# Mutating a nanobody against a DUF6968 protein

The target is a DUF6968 domain-containing protein from a Chromatiales bacterium: MDVPIAKSEIIYCSTDGEELATVIQVGQLRQQDEQRWACDVEIPGVERKRTIHGDDSLHALILAMGFLADRLEYLVTTGASVLSPDTREPAPISKIVPRL

The starting nanobody, numbered sequentially along its chain, is: QVQLQESGGGLVQAGGSLRLSCAASGNIDPLNGMGWYRQAPGKEREFVAGINWKGITDYADSVKGRFTISRDNAKNTVYLQMNSLKPEDTAVYYCAVGAASGSWSRYSIDYWGQGTQVTVSS

Modelled complex:
């Protein structure tokens, strides 16, 4: 990801017990054509860069945030965990990537 | 990487029903959205119905109340039950699979099927 517009550090604990210090990243909003806007999201080592599209830049951003929340919630349901890097305590996904 | 196999299209009289199926195979993202688009001759491809991994559905206004989308996650298969068919529903119907959020995004399509013809005679 070139230059993210937002990021949040996490510790990702896989189901195998491996810990990874990584970062949730949100990319710059860009217009791809007259009808589509794009927002990239990435979590290095956890989620490859994904391009999320929306009708305008706000919609693309909202949907990109929703994808991050859905992905992290899914990973937790499979047995992974997400920790705060400063406390190393498990954090609910809603505290990291809130849904409005 | 993902292959989509559509079935269930055909010729039907106005007021009739058809059920489309689309099975996805390959390296399938468990957080996929699945859906249907259609394209009539000389028109742009348009959204028909979508369903995300949580089972949340969305419909185009033109089909709401007549079409029902559902999915079987164990089979990675999406269905479109089409009732009260009209000649205006005549089109090639395309299965679509992509990334989805808590609400299904009509713009995050990664894969398209080859399409199945639906023809509604008056």
């Amino acid at each position: 990801m070139d230059v993210p517009i937002a990021k949040s550090e996490i510790i990702y604990c896989s189901t195998d017990g491996e810990e990874l210090a990584t970062v949730i990243q949100v990319g710059q909003l860009r217009q791809q054509d007259e009808q589509r806007w794009a927002c990239d999201v990435e979590i290095p080592g956890v989620e490859r860069k994904r391009t999320i599209h929306g009708d305008d830049s706000l919609h693309a951003l909202i949907l990109a945030m929703g994808f991050l929340a859905d992905r992290l919630e899914y990973l937790v349901t499979t047995g992974a965990s997400v920790l705060s890097p400063d406390t190393r305590e498990p954090a609910p996904i809603s505290k990291i990537v809130p849904r409005l | 990487q993902v292959q989509l196999q559509e079935s269930g299209g055909g010729l039907v009289q106005a007021g009739g029903s058809l059920r489309l199926s689309c099975a996805a195979s390959g390296n399938i993202d468990p957080l996929n959205g699945m859906g249907w688009y259609r394209q009539a001759p000389g028109k742009e491809r348009e959204f028909v119905a979508g369903i995300n991994w949580k089972g949340i559905t969305d419909y185009a206004d033109s089909v709401k109340g007549r079409f029902t989308i559902s999915r079987d996650n164990a089979k990675n298969t999406v269905y479109l039950q089409m009732n009260s068919l009209k000649p205006e529903d005549t089109a090639v119907y395309y299965c679509a699979v992509g990334a989805a959020s808590g609400s299904w995004s009509r713009y995050s399509i990664d894969y398209w099927g080859q399409g199945t013809q639906v023809t509604v005679s008056s």

All structures and mutation effects here come from computation, not from experiment.

## 1. What does W53H/S103F do?

The predicted effect is negative. In the starting design, W53 in the nanobody's CDR2 rests against the target's helical D70 and hydrogen-bonds to it, while S103 in CDR3 only grazes target L63. The variant cannot be placed reliably on the target. Histidine may offer too little surface to replace tryptophan, or phenylalanine may crowd its neighbors. The starting design remains the running best.

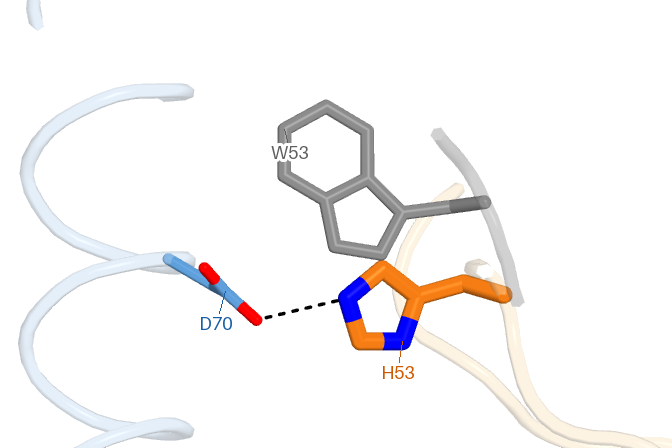
W53H beside target D70, with the old side chain in gray, the new one in orange and target residues in blue. Each close-up shows one of several predicted models, with close polar atoms joined by dashes; the text counts only contacts that most of the models share.

## 2. How does L31Y/S105Y/Y107L fare?

It underperforms in silico, with no dependable binding geometry. L31 in CDR1 normally nestles against target D70, R71 and Y74, where tyrosine may be too bulky. In CDR3, the lightly engaged S105 also grows, and Y107 gives up a ring that lies along target R36, H53, G54 and D55.

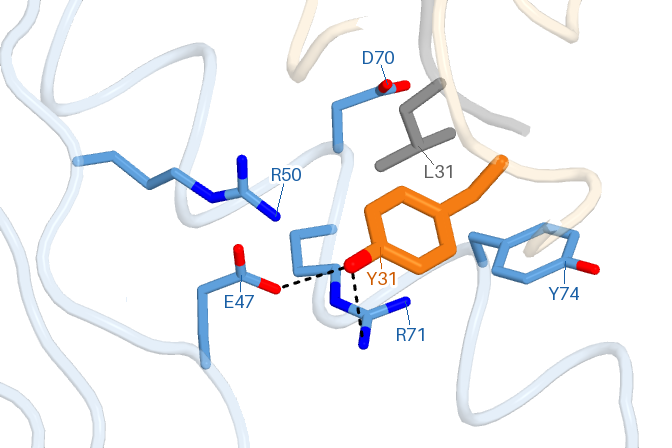
L31Y with target E47, R50, D70, R71 and Y74.

## 3. What happens with P30N/S101Y?

This variant is less likely to bind, by the model, and its position is unresolved. The nanobody's P30 leans on target Y74, a favorable pairing of proline and aromatic ring that asparagine would lose. S101 in CDR3 sits against target G66, and such a close approach to a helix may leave little room for tyrosine.

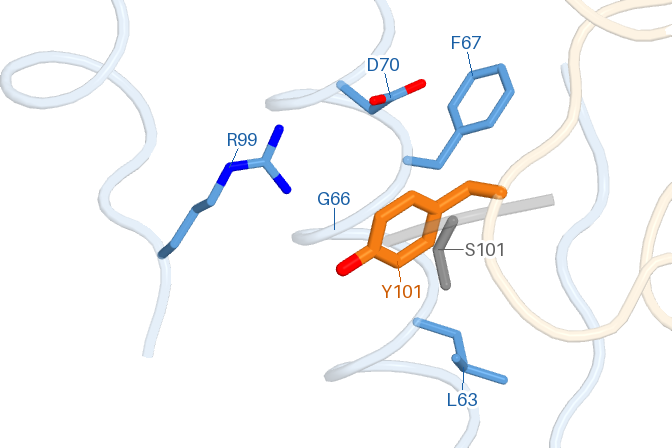
S101Y near target L63, G66, F67 and D70.

## 4. Does S101R/S103N/Y107F change the picture?

The trio is predicted to impair binding, and no convincing complex emerges. Arginine puts a long, charged chain where the small S101 meets target G66, and asparagine enlarges position 103 near target L63. Phenylalanine keeps the ring at 107 but drops the hydroxyl, the likely hydrogen-bond partner of target D55. Their separate effects cannot be told apart.

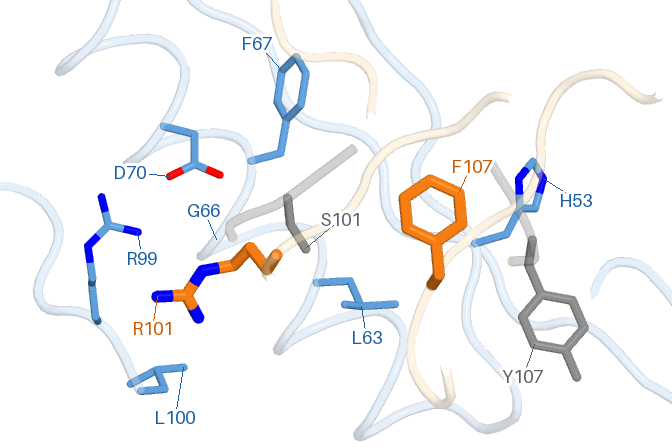
S101R and Y107F among target residues including H53, G66, F67 and D70.

## 5. What about D29I/P30Y/S108M?

The predicted effect is negative. D29 in CDR1 forms salt bridges with target R50 and R71, which isoleucine cannot do. The variant also replaces the proline against target Y74 and the serine that hydrogen-bonds to the backbone of target H53. With all three altered, the model finds no trustworthy placement.

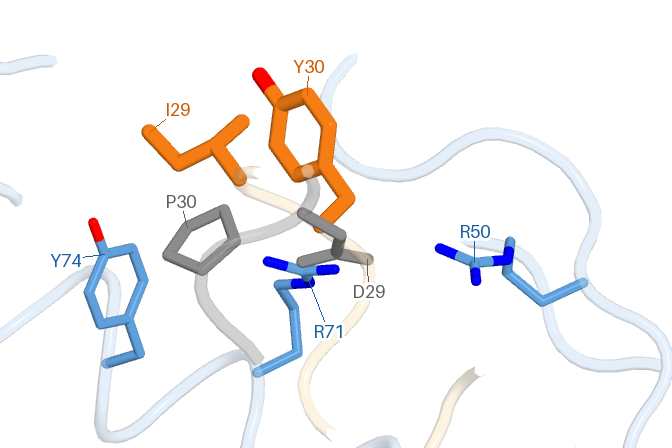
P30Y and D29I laid onto the earlier design's pose, near target R50, R71 and Y74.

## 6. Where does D29F/D110N lead?

In silico, it performs about the same as the running best. Both aspartates lose their salt bridges, but the nanobody repositions. Its F29 lies against target E47 and R50, and N110 hydrogen-bonds to target H53 and the T51 backbone. Its Y107 leaves target R36 and H53 for Q35, while S105 bonds to target D55.

The new contacts seem to offset the lost ones, so these salt bridges look replaceable. With no gain, the starting design stays.

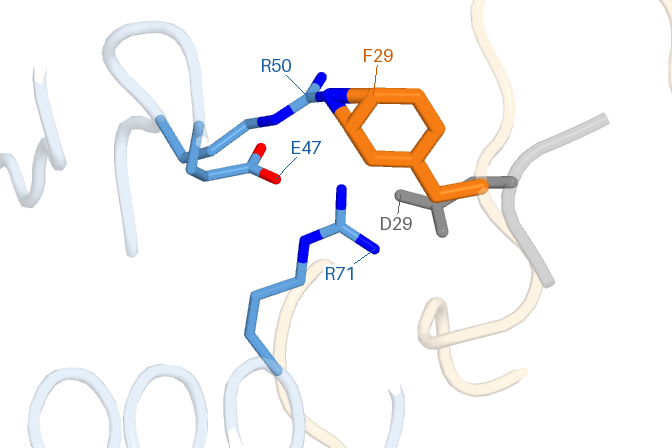
D29F beside target E47, R50 and R71.

## 7. How does the model respond to W53Q/K54H/S101G?

It finds the variant less likely to bind and cannot dock it with confidence. K54 in CDR2 pairs with the target's acidic D70 and E73, despite the nearby positive charge of target R99. Mostly neutral histidine is a poor substitute for that lysine. Glutamine also removes the ring of W53, and glycine may loosen CDR3 beside target G66.

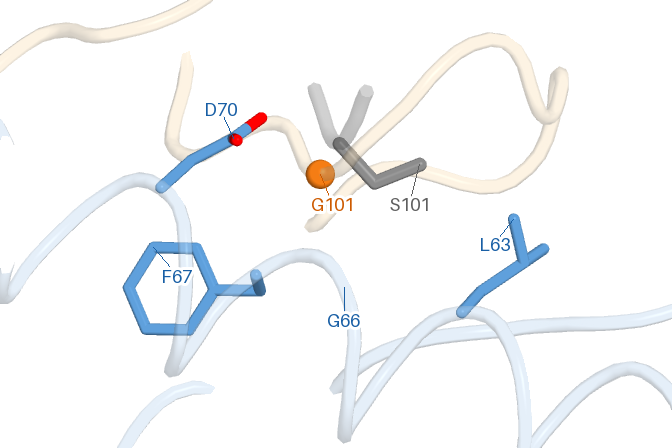
S101G near target L63, G66, F67 and D70.

## 8. What comes of L31P/Y107F/S108Y?

The combination underperforms in silico, leaving no credible arrangement to inspect. Proline shortens the nanobody's reach toward target D70, R71 and Y74 and could distort CDR1. In CDR3, the two mutations remove the hydroxyls that appear to bond to target D55 and the H53 backbone.

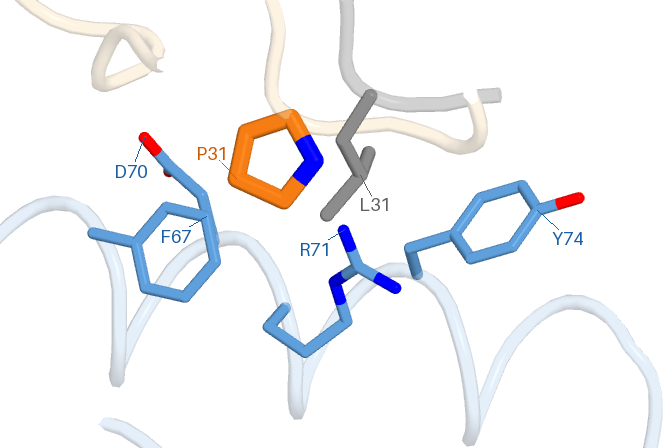
L31P with target F67, D70, R71 and Y74.

## 9. What is the effect of D29Y/A99H/Y107F?

Binding is predicted to suffer, and the docking is again uncertain. A99 in CDR3 touches target F67, a nonpolar helix residue that may not suit a polar histidine. Tyrosine at 29 gives up the salt bridges, though another aromatic residue is tolerated there in variant 6. Y107F again has company, so its own effect is unknown.

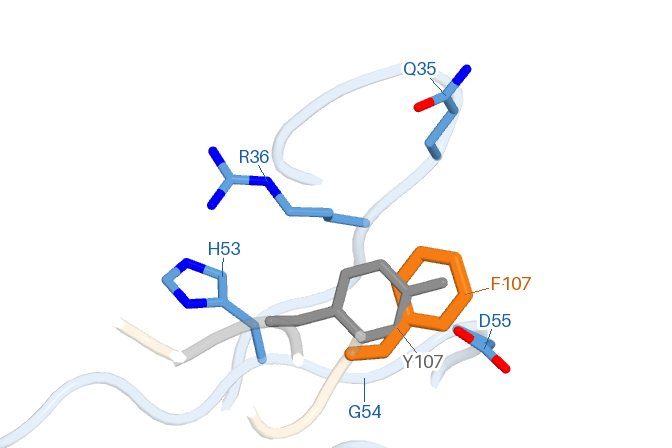
Y107F with target Q35, R36, H53, G54 and D55.

## 10. How does P30G/L31I/S101D compare?

By the model, it is less likely to bind and has no well-defined position. Glycine removes the proline ring from target Y74, whereas isoleucine keeps position 31 hydrophobic. Aspartate at 101 brings a negative charge close to target G66 and the acidic D70, so repulsion is one possible cause.

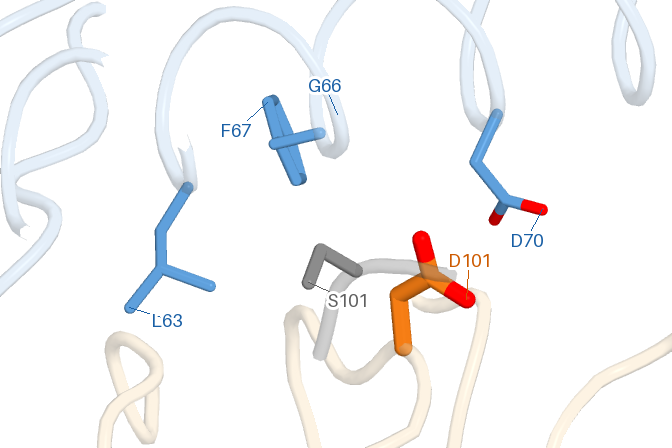
S101D near target L63, G66, F67 and D70.

## 11. What does L31P/K54I/A99L/S108I bring?

These four mutations are predicted to impair binding. Proline returns at 31, and isoleucines remove both the salt bridges of K54 and the hydrogen bond of S108. Leucine at 99 offers more hydrocarbon to target F67, but without a reliable complex its fit cannot be judged. The starting design is still the running best.

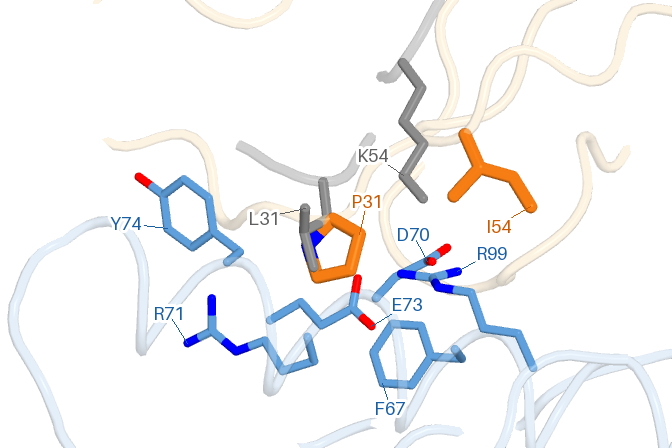
L31P and K54I among target residues including D70, R71, E73 and Y74.

## 12. What happens with A99L/Y107F?

The predicted effect is positive, and this variant becomes the running best. L99 keeps the contact with target F67, plausibly covering more of the ring than alanine does. F107 loses tyrosine's hydrogen bonds and settles against target Q35, R36 and D55. Elsewhere in CDR3, S101 gains hydrogen bonds to target D70 and the F67 backbone, and S103 gains one to target H59.

Both mutations appear earlier in unsuccessful variants, so a losing combination need not condemn each member. Neither is tested alone.

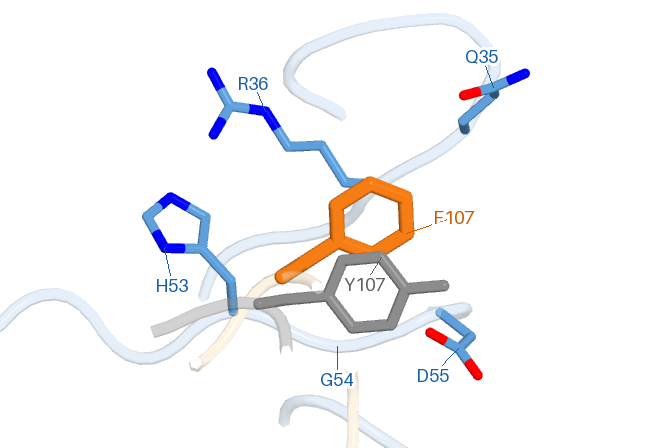
Y107F with target Q35, R36, H53, G54 and D55.

## 13. How does L31M/S105H perform?

It underperforms the running best in silico and is set aside. M31 touches the same target residues as leucine now does: F67, D70, R71 and Y74. H105 loses serine's faint contacts around target H53 and D55 and makes no lasting ones.

The cost may lie elsewhere. The nanobody's W53, K54 and S103 lose their polar links to target D70, E73 and H59, respectively, and its D29 approaches the like-charged target E47.

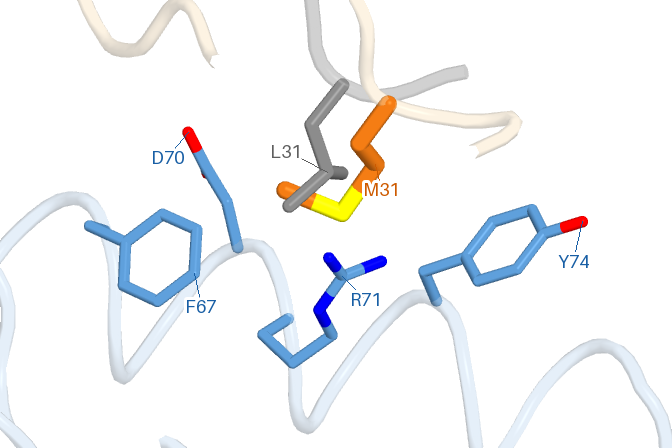
L31M with target F67, D70, R71 and Y74.

## 14. What does L31I/S108F/D110E do?

It is predicted to improve binding and takes over as the running best. I31 keeps all of leucine's partners, while F108 trades serine's hydrogen bond for contact with target H53 and G54. Position 110 has no persistent contact just before or after this step.

The nanobody shifts, bringing L99 onto target I52 as S101 and S103 release the target's F67 backbone and H59. Added hydrophobic contact may outweigh those hydrogen bonds, though no single mutation can take the credit.

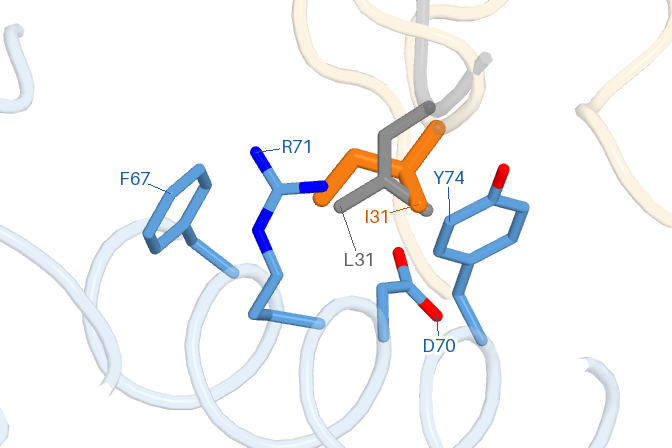
L31I with target F67, D70, R71 and Y74.

## 15. What follows from I31L/L99R?

The predicted effect is strongly negative, with no believable complex, and the pair is dropped. Leucine at 31 already works in earlier designs, which makes L99R the likelier cause. It puts a positive charge where the nanobody's leucine meets the target's nonpolar I52 and F67, a patch with little means of compensating for it.

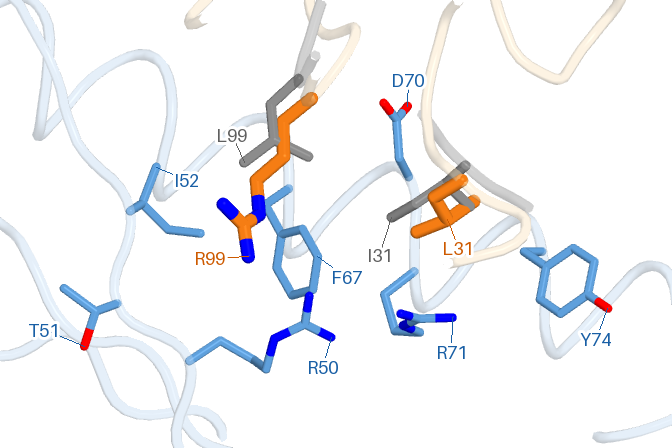
I31L and L99R among target residues including I52, F67, R71 and Y74.

## 16. How does M34R/I56T/D58E/G98S fare?

This variant outperforms the running best in silico and replaces it. None of these positions, spread across the three CDRs, holds a steady contact with the target before or after. The nanobody's A100 gains contact with target F67 and D70, and F107 with target R36, while S101 leaves target G66 and F108 leaves target H53. An indirect effect on loop shape is possible, but the contacts do not explain the gain.

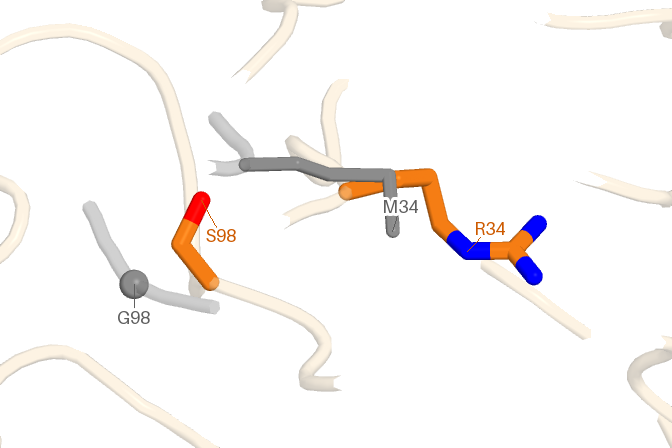
M34R and G98S, with no target residue close enough to be drawn.

## 17. What about D29I/I31T?

By the model, it is far less likely to bind, and it is not kept. I29 exchanges the salt bridges to target R50 and R71 for contact with F67 and R71. The smaller, more polar T31 retains target D70, R71 and Y74 but loses F67. As the nanobody moves, L99 also slips off target I52. New CDR3 contacts with target L63, H59 and R36 apparently cannot make up for the combined losses.

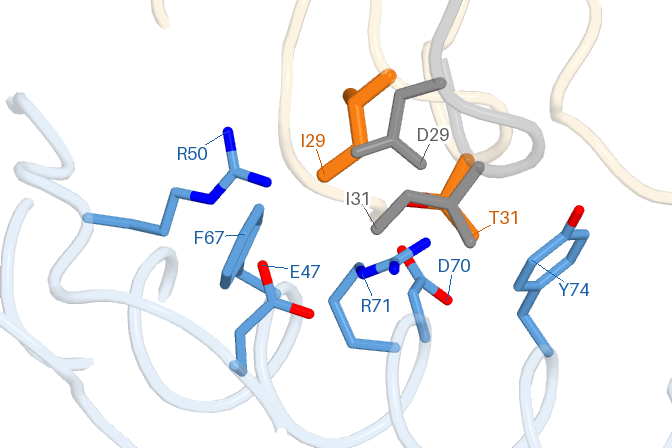
I31T and D29I among target residues including R50, F67, R71 and Y74.

## 18. What does W53R/K54H/S101N do?

It is predicted to impair binding severely and yields no reliable placement. In the running best, W53 spans target D70, E73 and Y74, K54 pairs with target E73, and S101 hydrogen-bonds to target D70. Arginine could in principle complement those acids, but it lacks tryptophan's broad ring. Disturbing all three contacts on one helix probably costs too much.

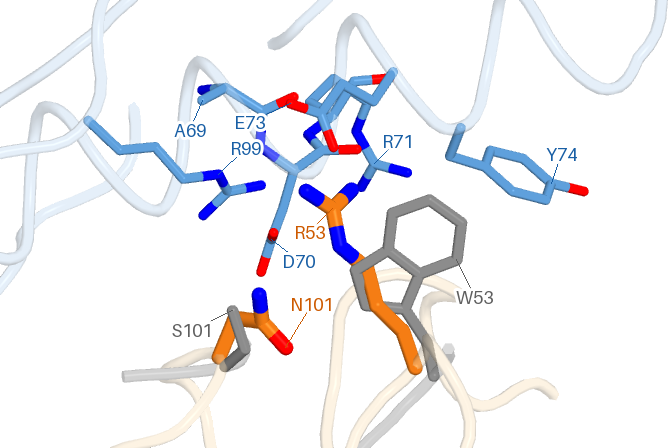
W53R and S101N laid onto the earlier design's pose, near target D70, E73, Y74 and R99.

## What does this target want from a binder?

The overall best is variant 16, which carries L31I/M34R/I56T/D58E/G98S/A99L/Y107F/S108F/D110E. It far outperforms the starting design in silico, although its predicted interface is only moderately confident.

Its sequence is: QVQLQESGGGLVQAGGSLRLSCAASGNIDPINGRGWYRQAPGKEREFVAGINWKGTTEYADSVKGRFTISRDNAKNTVYLQMNSLKPEDTAVYYCAVSLASGSWSRFFIEYWGQGTQVTVSS

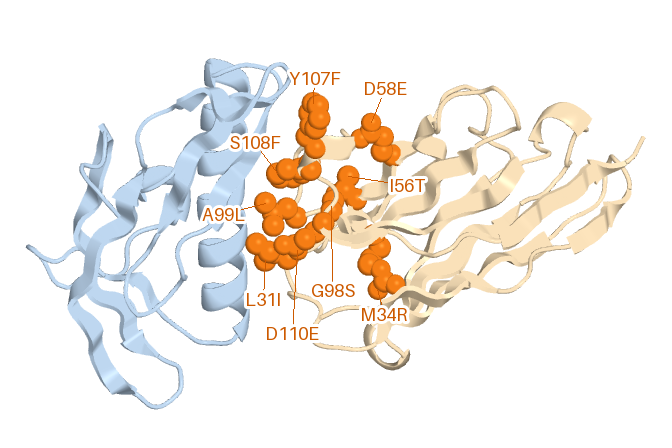
The whole final complex, with the target in pale blue, the nanobody in pale orange and side chains that differ from the start as orange spheres.

The predictions favor hydrophobic coverage of the target's helix and neighboring strand. The nanobody's I31 meets target F67, D70, R71 and Y74, and its L99 bridges target I52 and F67. In the final model, F108 lies against target I52 and L63, F107 against target R36, and P30 against target Y74.

Polar partners complete the interface: tryptophan at 53 and a small serine at 101 for target D70, and lysine at 54 for target E73. D29 pairs with target R50 and R71, and E110 reaches R50 in the final model, though variant 6 suggests these acids can be traded for other contacts.

The predictions disfavor histidine or arginine at 99 and proline, tyrosine or threonine at 31. Every variant that replaces P30, W53, K54 or S101 also underperforms. Since mutations always come in groups, these warnings apply most firmly to the combinations tried.